How does a small protein grip a surface where nonpolar side chains lie among acidic ones? The nonpolar groups gain from being covered, but carboxylates are costly to take out of water unless they find polar partners. That was the problem posed by a mostly helical site on our target, a carrier domain-containing protein.

The target sequence was: MTASRPLPGDQAETEIRGWLIDRLSESLSRPRHEINPDMPFIECGLDSVAALSLFGDIEEKFGLYLEPAIAWEYHPTVTAMAAYLASEAGASA

The starting design, an 87-residue minibinder, was: NNNTKEGKRLRRRRHLIEFLKPVARDLLKMADDLGGHTSNAPETERLARQVAEAEKMTDQELINMRRKLYRLSKKLNADAAAVAAAQ

Structure prediction before any mutation:
Amino acid sequence: MTASRPLPGDQAETEIRGWLIDRLSESLSRPRHEINPDMPFIECGLDSVAALSLFGDIEEKFGLYLEPAIAWEYHPTVTAMAAYLASEAGASA
Amino acid sequence: NNNTKEGKRLRRRRHLIEFLKPVARDLLKMADDLGGHTSNAPETERLARQVAEAEKMTDQELINMRRKLYRLSKKLNADAAAVAAAQ
Repeated sequence: MTASRPLPGDQAETEIRGWLIDRLSESLSRPRHEINPDMPFIECGLDSVAALSLFGDIEEKFGLYLEPAIAWEYHPTVTAMAAYLASEAGASA
Repeated sequence: NNNTKEGKRLRRRRHLIEFLKPVARDLLKMADDLGGHTSNAPETERLARQVAEAEKMTDQELINMRRKLYRLSKKLNADAAAVAAAQ
């Protein structure tokens, strides 16, 4: 197989943002267009189990550990988290 | 210098413990609400008892517990989805 190539930052971030929106849409039982990517996760209505599921899904998809306290404080929105995850995916090369 | 790094470690550990306890409580409630529609209540009770002792766990054991609870949550969510589909 060809060697993996790093995703371009814009495309990776856009893809991750969409994926995060999908996860929230499922967790909150709301259509994608009702998901505000700039609303803090703590204000979105995620309960403890939904937050666990989101962070676990992120860890599984990206092969990294995501500390919940750090996530909420430093990457509190879909937009911020997508930027962070895109940066981590590029740095792991 | 090392105190700053140790302080960060202890804060992260505390936050993880504080994150896991309400998760375990809520998973117990999910299992109870499902009643006979889940076979996962004994595992939920066992893991919740372990989380009650989280202050005695190593950092690695806490990370492992978070992953165990994640997998359990997927099982309980699948049980709940099956109930909803049956209407």

Nothing here was measured experimentally; structures and binding effects alike were computed predictions.

In the starting model, the binder's first helix laid Phe19, Val23 and Leu27 across the area around target Val49, Leu52 and Phe55. Its third helix brought Arg66, Tyr70 and Lys74 to the target's Asp57, Glu59 and Glu60. Each step made one or more substitutions in the best binder so far, which I'll call the reference.

We began with Val23Tyr, and its predicted effect was strongly unfavorable for binding. Valine, on the first helix, had rested against target Ser48 and Leu52. With tyrosine, the binder could not be placed reliably, perhaps because the ring needed more room than that spot offered.

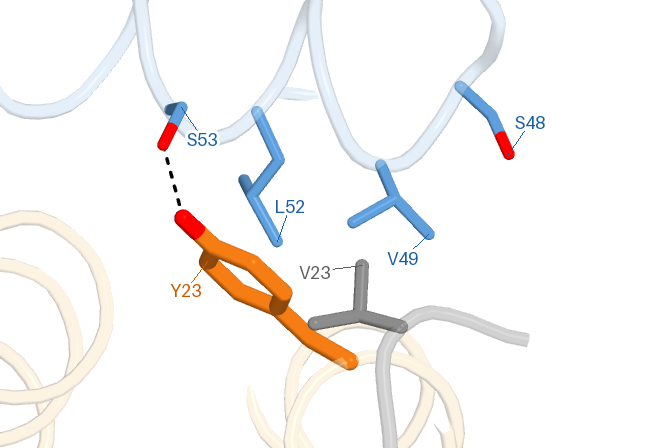
Val23Tyr beside target Ser48, Val49, Leu52 and Ser53, with the old side chain gray, the new one orange and target residues blue. Each close-up shows one of several predicted models, with close polar atoms joined by dashes; only those that persist from model to model count as bonds in the text.

Phe19Tyr, Leu27Tyr and Asn77His were evaluated together, and the computed call on binding was strongly unfavorable. Phe19 had nestled among target Ala51, Leu52, Phe55 and Pro68, while Leu27 met target Val49 and Asn77 grazed target Ser53. No dependable complex emerged. Burying a hydroxyl at position 19 was a plausible cost, but the step did not isolate it.

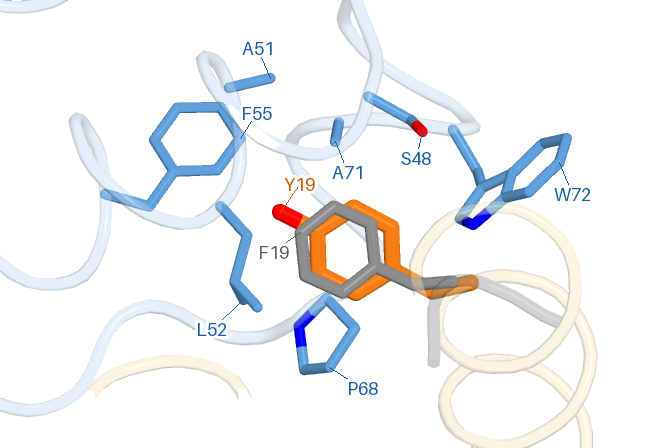
Phe19Tyr among target residues including Ala51, Leu52, Phe55 and Pro68.

Relative to the reference, Arg12Gln made the predicted interaction neither stronger nor weaker. The first-helix arginine had lain against target Glu67 and Ile70, whereas the shorter, uncharged glutamine only brushed Glu67. Those contacts apparently added little here. As with any tie, the reference stayed.

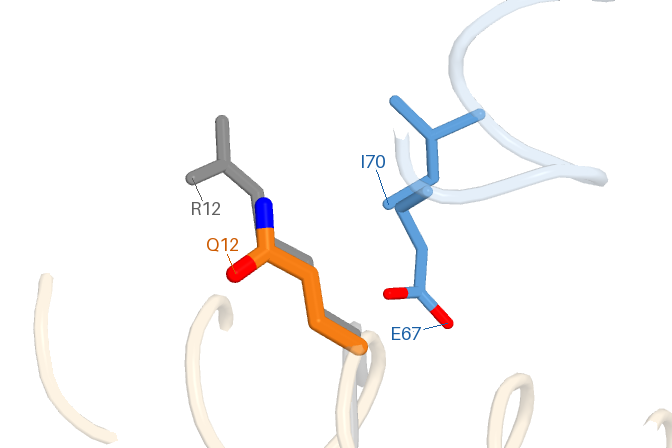
Arg12Gln with target Glu67 and Ile70.

Next came Leu27Phe, predicted to be unfavorable for binding. The ring kept leucine's contact with target Val49 and reached Leu52, but binder Val23 lost its own hold on Leu52. Binder His15 and Leu16 gained contacts too, so the bulkier residue may have shifted the first helix into a poorer fit despite touching more.

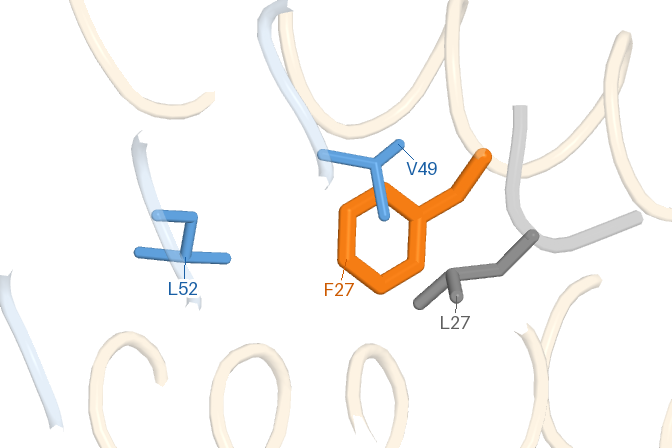
Leu27Phe with target Val49 and Leu52.

Tyr70Phe was assessed for its effect on binding, and the prediction was unfavorable. The ring still covered target Leu52, Ser53, Gly56 and Glu60, but removing the hydroxyl removed the hydrogen bonds to Asp57 and Glu60. In this version of the binder, those bonds seemed to matter.

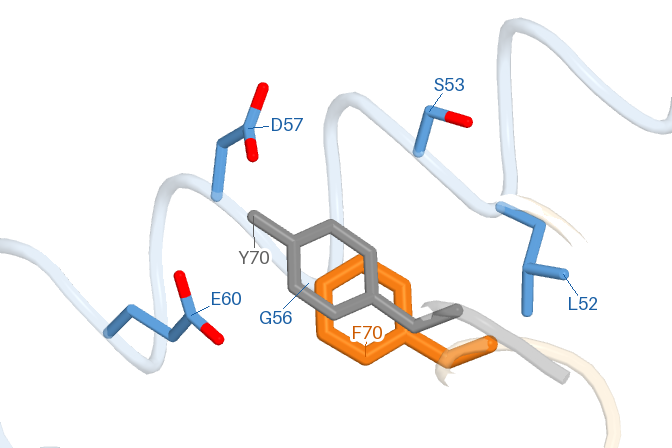
Tyr70Phe with target Leu52, Ser53, Gly56, Asp57 and Glu60.

Compared with the reference, Asn1His, His15Gln and Lys21His left modelled binding about the same. Gln15 preserved histidine's contact with target Ala69 and added a hydrogen bond to Glu73, while binder positions 1 and 21 had no lasting contact before or after. The new bond may have done little more than replace one to water.

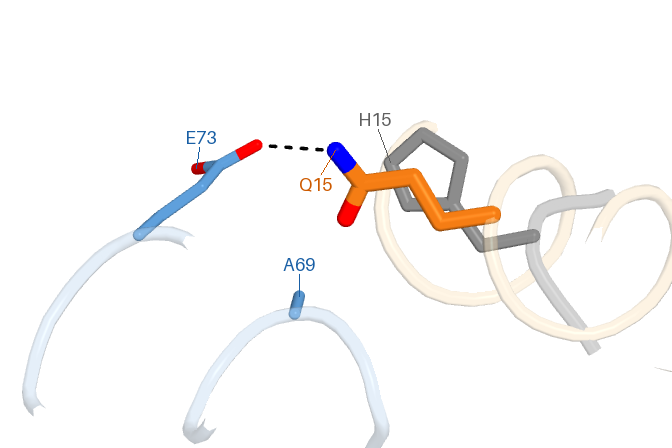
His15Gln with target Ala69 and Glu73.

For Arg66Tyr, the predicted effect on binding was neutral. Arginine had formed a salt bridge with target Glu59 and a hydrogen bond to the backbone of target Leu66. Tyrosine instead hydrogen-bonded to Glu59 and leaned on target Leu52 and Pro68, while binder Ile63 let go of target Tyr65. It looked like an even trade.

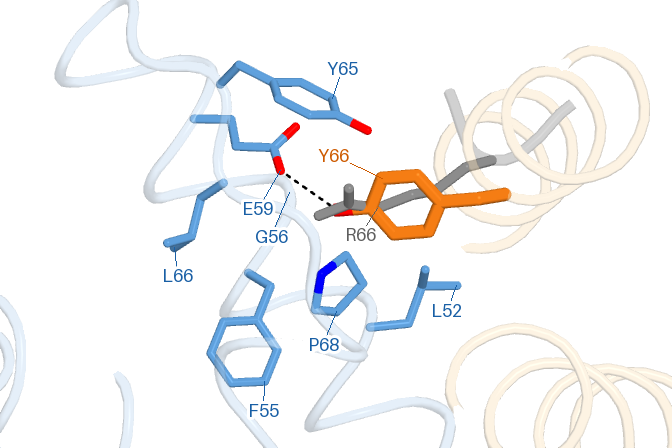
Arg66Tyr with target residues including Leu52, Glu59, Leu66 and Pro68.

When Arg67Asn was evaluated, the computed verdict was unfavorable. This third-helix arginine had only skimmed target Glu59, and asparagine made no stable contact. Binder Ile63 lost target Tyr65, and binder Asp26 came near target Asp47, like charge against like. Giving up a positive charge beside so acidic a surface may have contributed.

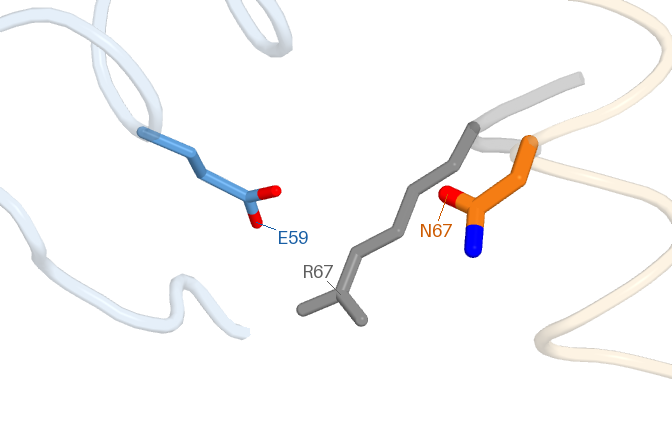
Arg67Asn with target Glu59.

Against the reference, Tyr70Leu weakened the predicted interaction. Tyrosine had stretched along the target helix from Leu52 to Glu60, whereas leucine touched only Leu52 and could not bond to the acids. A new contact between binder Leu16 and target Pro68 evidently did not compensate.

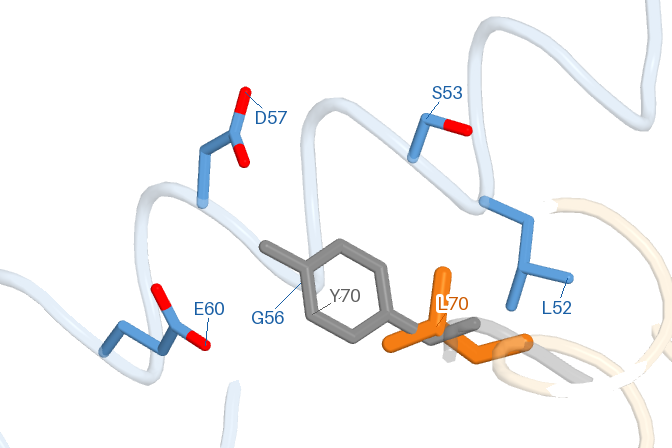
Tyr70Leu with target Leu52, Ser53, Gly56, Asp57 and Glu60.

Then came His15Val, with a predicted effect favorable for binding. Histidine had touched target Ala69; valine touched both Ala69 and Pro68, and binder Arg11 gained a salt bridge to target Glu73. A compact nonpolar side chain probably suited that small nonpolar patch. This design became the reference.

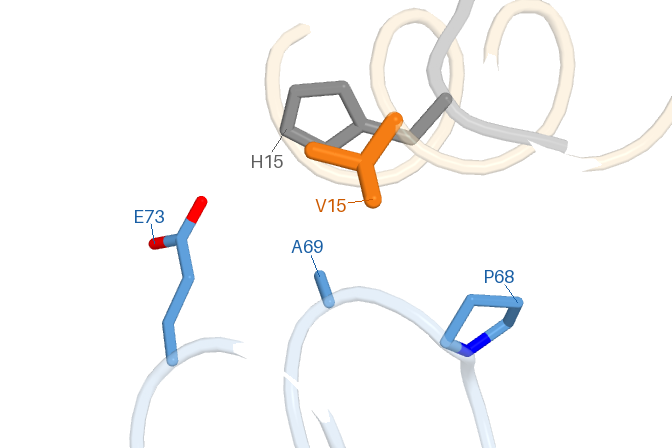
His15Val with target Pro68, Ala69 and Glu73.

Leu69Ile was evaluated, and the computed call was strongly unfavorable. On the third helix, isoleucine pressed against target Leu52, which leucine had scarcely reached. Meanwhile binder Phe19, Pro22 and Val23 lost contacts with target Phe55, Ser48 and Leu52, respectively. Moving the side chain's branch closer to the backbone may have disturbed how the first helix sat.

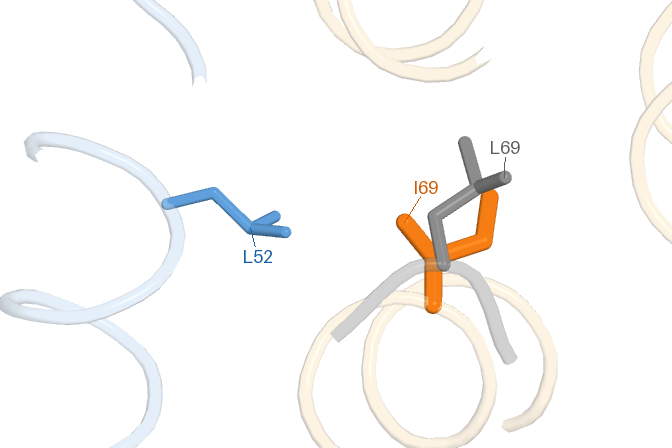
Leu69Ile with target Leu52.

Relative to the reference, Arg66Gln made the predicted interaction stronger. Glutamine gave up the salt bridge to target Glu59 and instead lay against target Tyr65 and hydrogen-bonded to it. Binder Arg67 took over Glu59, and binder Arg12 gained contact with target Ile70. The benefit may have come from engaging the tyrosine while the acid kept a partner. Gln66 joined Val15 in the reference.

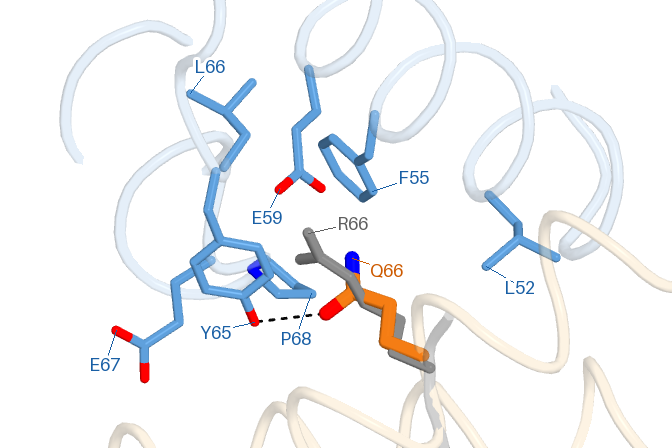
Arg66Gln with target residues including Glu59, Tyr65 and Leu66.

With Leu72Val, the expected effect on binding was neutral. Neither side chain at this third-helix position made sustained contact with the target, and leucine was retained.

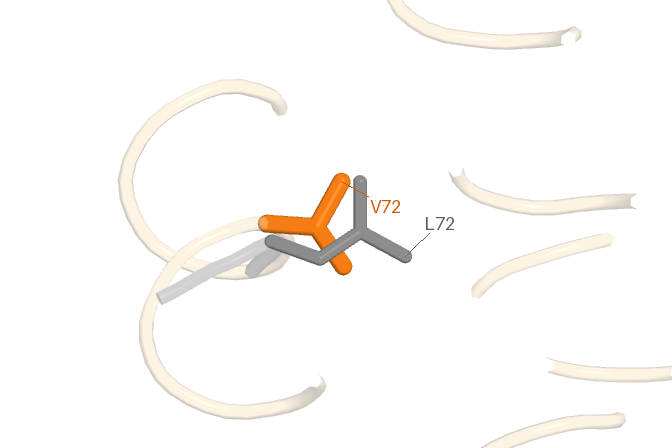
Leu72Val, with no target residue near enough to be drawn.

Tyr70Phe was evaluated on the updated reference, and the predicted call was neutral. As before, the ring stayed against the target helix and the hydrogen bonds to Asp57 and Glu60 disappeared. Perhaps Val15 and Gln66 had made those bonds less necessary, though the local contacts did not explain the difference. Tyrosine stayed.

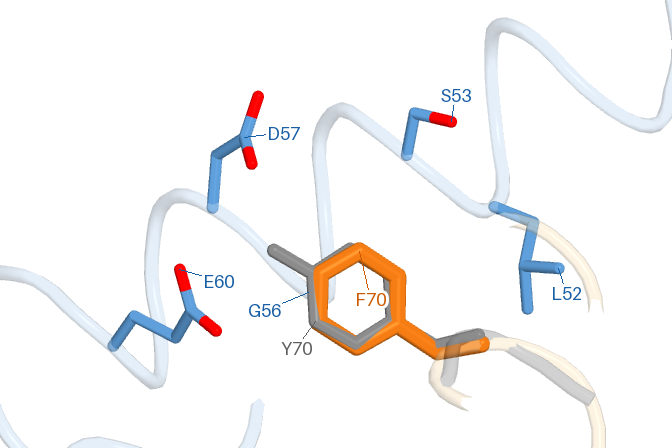
Tyr70Phe beside target Leu52, Ser53, Gly56, Asp57 and Glu60.

Compared with the reference, Leu16Trp, Phe19Tyr and Tyr70Lys made predicted binding much weaker. They put more bulk where leucine had met target Pro68, a hydroxyl into the nonpolar cluster around target Phe55, and a flexible charged chain where a ring had covered target Gly56. With no trustworthy arrangement of the complex, the blame could not be divided.

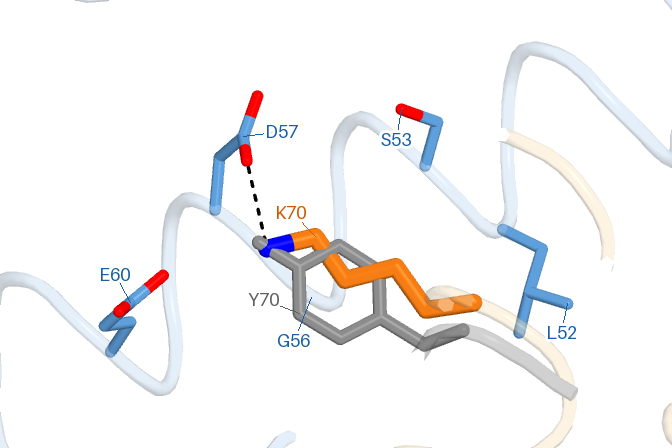
Tyr70Lys with target Leu52, Ser53, Gly56, Asp57 and Glu60.

For Pro22Ala, Glu53Gly and Asn77His together, the predicted effect was favorable for binding. Ala22 touched target Ser48 more lightly than proline had, while binder Phe19 gained Ser48 and binder Met30 lost target Val49. Binder position 77 moved its glancing contact from target Ser53 to Val49, and position 53, on the binder's second helix, made no steady contact either way. Removing a proline may have relaxed the first helix, but no substitution was tested alone. All three were carried forward.

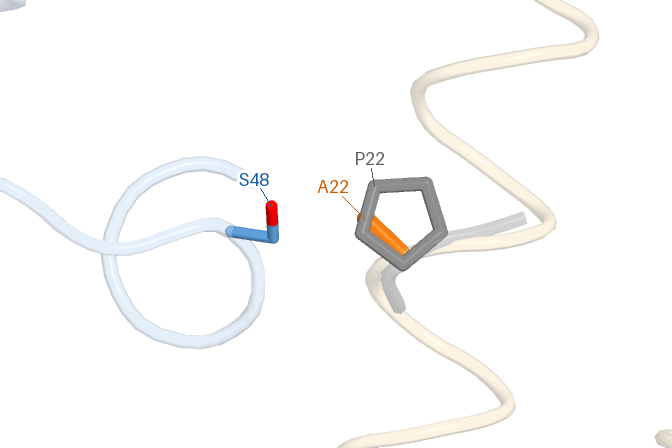
Pro22Ala with target Ser48.

Leu16Trp, Leu69Trp and Lys74Tyr were assessed jointly, and the computed verdict was strongly unfavorable. Trp16 kept target Pro68 and added Glu67, and Trp69 remained on target Leu52. But Tyr74 forfeited lysine's salt bridge to target Glu60, binder Arg11 lost its bridge to target Glu73, and binder Arg12 no longer rested on Glu67. The lost charge pairs plausibly outweighed any added packing.

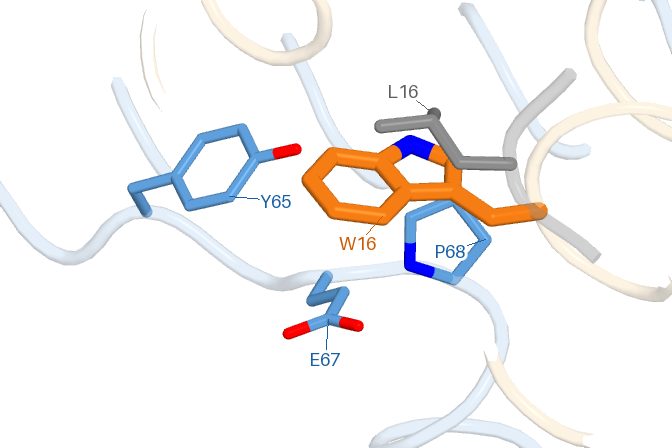
Leu16Trp with target Tyr65, Glu67 and Pro68.

Relative to the reference, Val15Leu, Gln66His and Tyr70Leu made the modelled interaction far weaker. The original residues had engaged the target around Pro68, Tyr65 and Asp57, respectively, and their replacements yielded no reliable bound structure. Tyr70Leu had already hurt by itself in the starting design, but its share here was unknown.

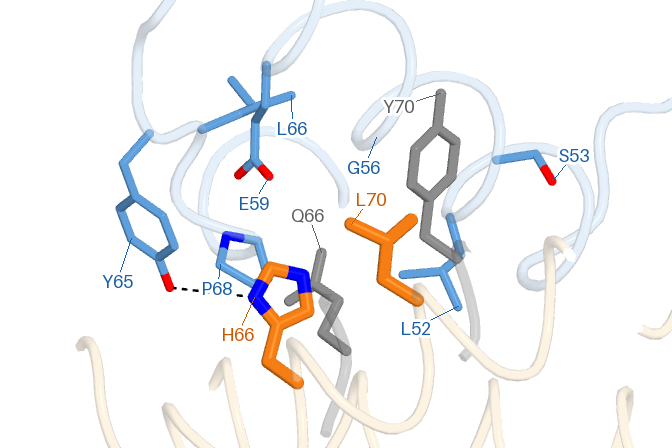
Tyr70Leu and Gln66His with target residues including Leu52, Gly56, Glu59 and Tyr65.

The best design overall carried His15Val, Pro22Ala, Glu53Gly, Arg66Gln and Asn77His, and was predicted to bind far better than the start, with a confidently modelled interface.

Its sequence was: NNNTKEGKRLRRRRVLIEFLKAVARDLLKMADDLGGHTSNAPETERLARQVAGAEKMTDQELINMQRKLYRLSKKLHADAAAVAAAQ

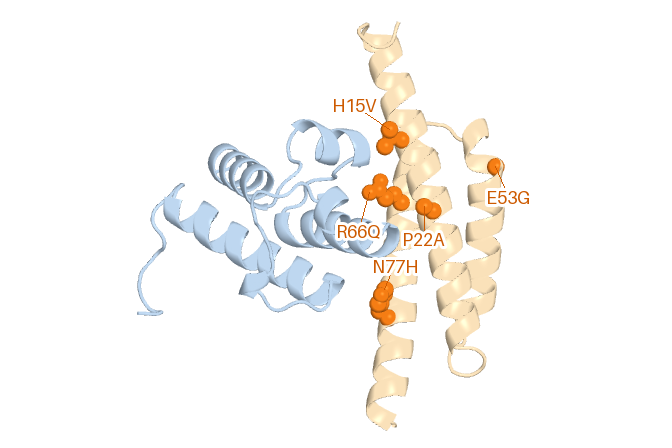
The whole final complex, with the target pale blue, the binder pale orange and side chains that differ from the start as orange spheres.

So what did this target want from a binder? On the first helix, the predictions favored closely fitted nonpolar side chains: phenylalanine at 19 against target Leu52, Phe55 and Pro68, compact valines at 15 and 23, and leucine at 27. Alanine replaced proline at 22, though only as part of a group. On the third helix, they favored glutamine at 66, which in the final model bonded to target Tyr65 and the backbone of Leu66, along with leucine at 69 and an aromatic ring at 70, where tyrosine was the safer choice.

Around that center, the favored design paired binder Arg11, Arg12, Arg67 and Lys74 with target Glu73, Glu67, Glu59 and Glu60, although Arg12 had been replaceable early on. The predictions argued against larger rings at 23 and 27, isoleucine at 69, leucine at 70 and asparagine in place of Arg67. More tentatively, since the evidence came from combined substitutions, they also disfavored a hydroxyl at 19, tryptophan at 16 and losing the positive charge at 74.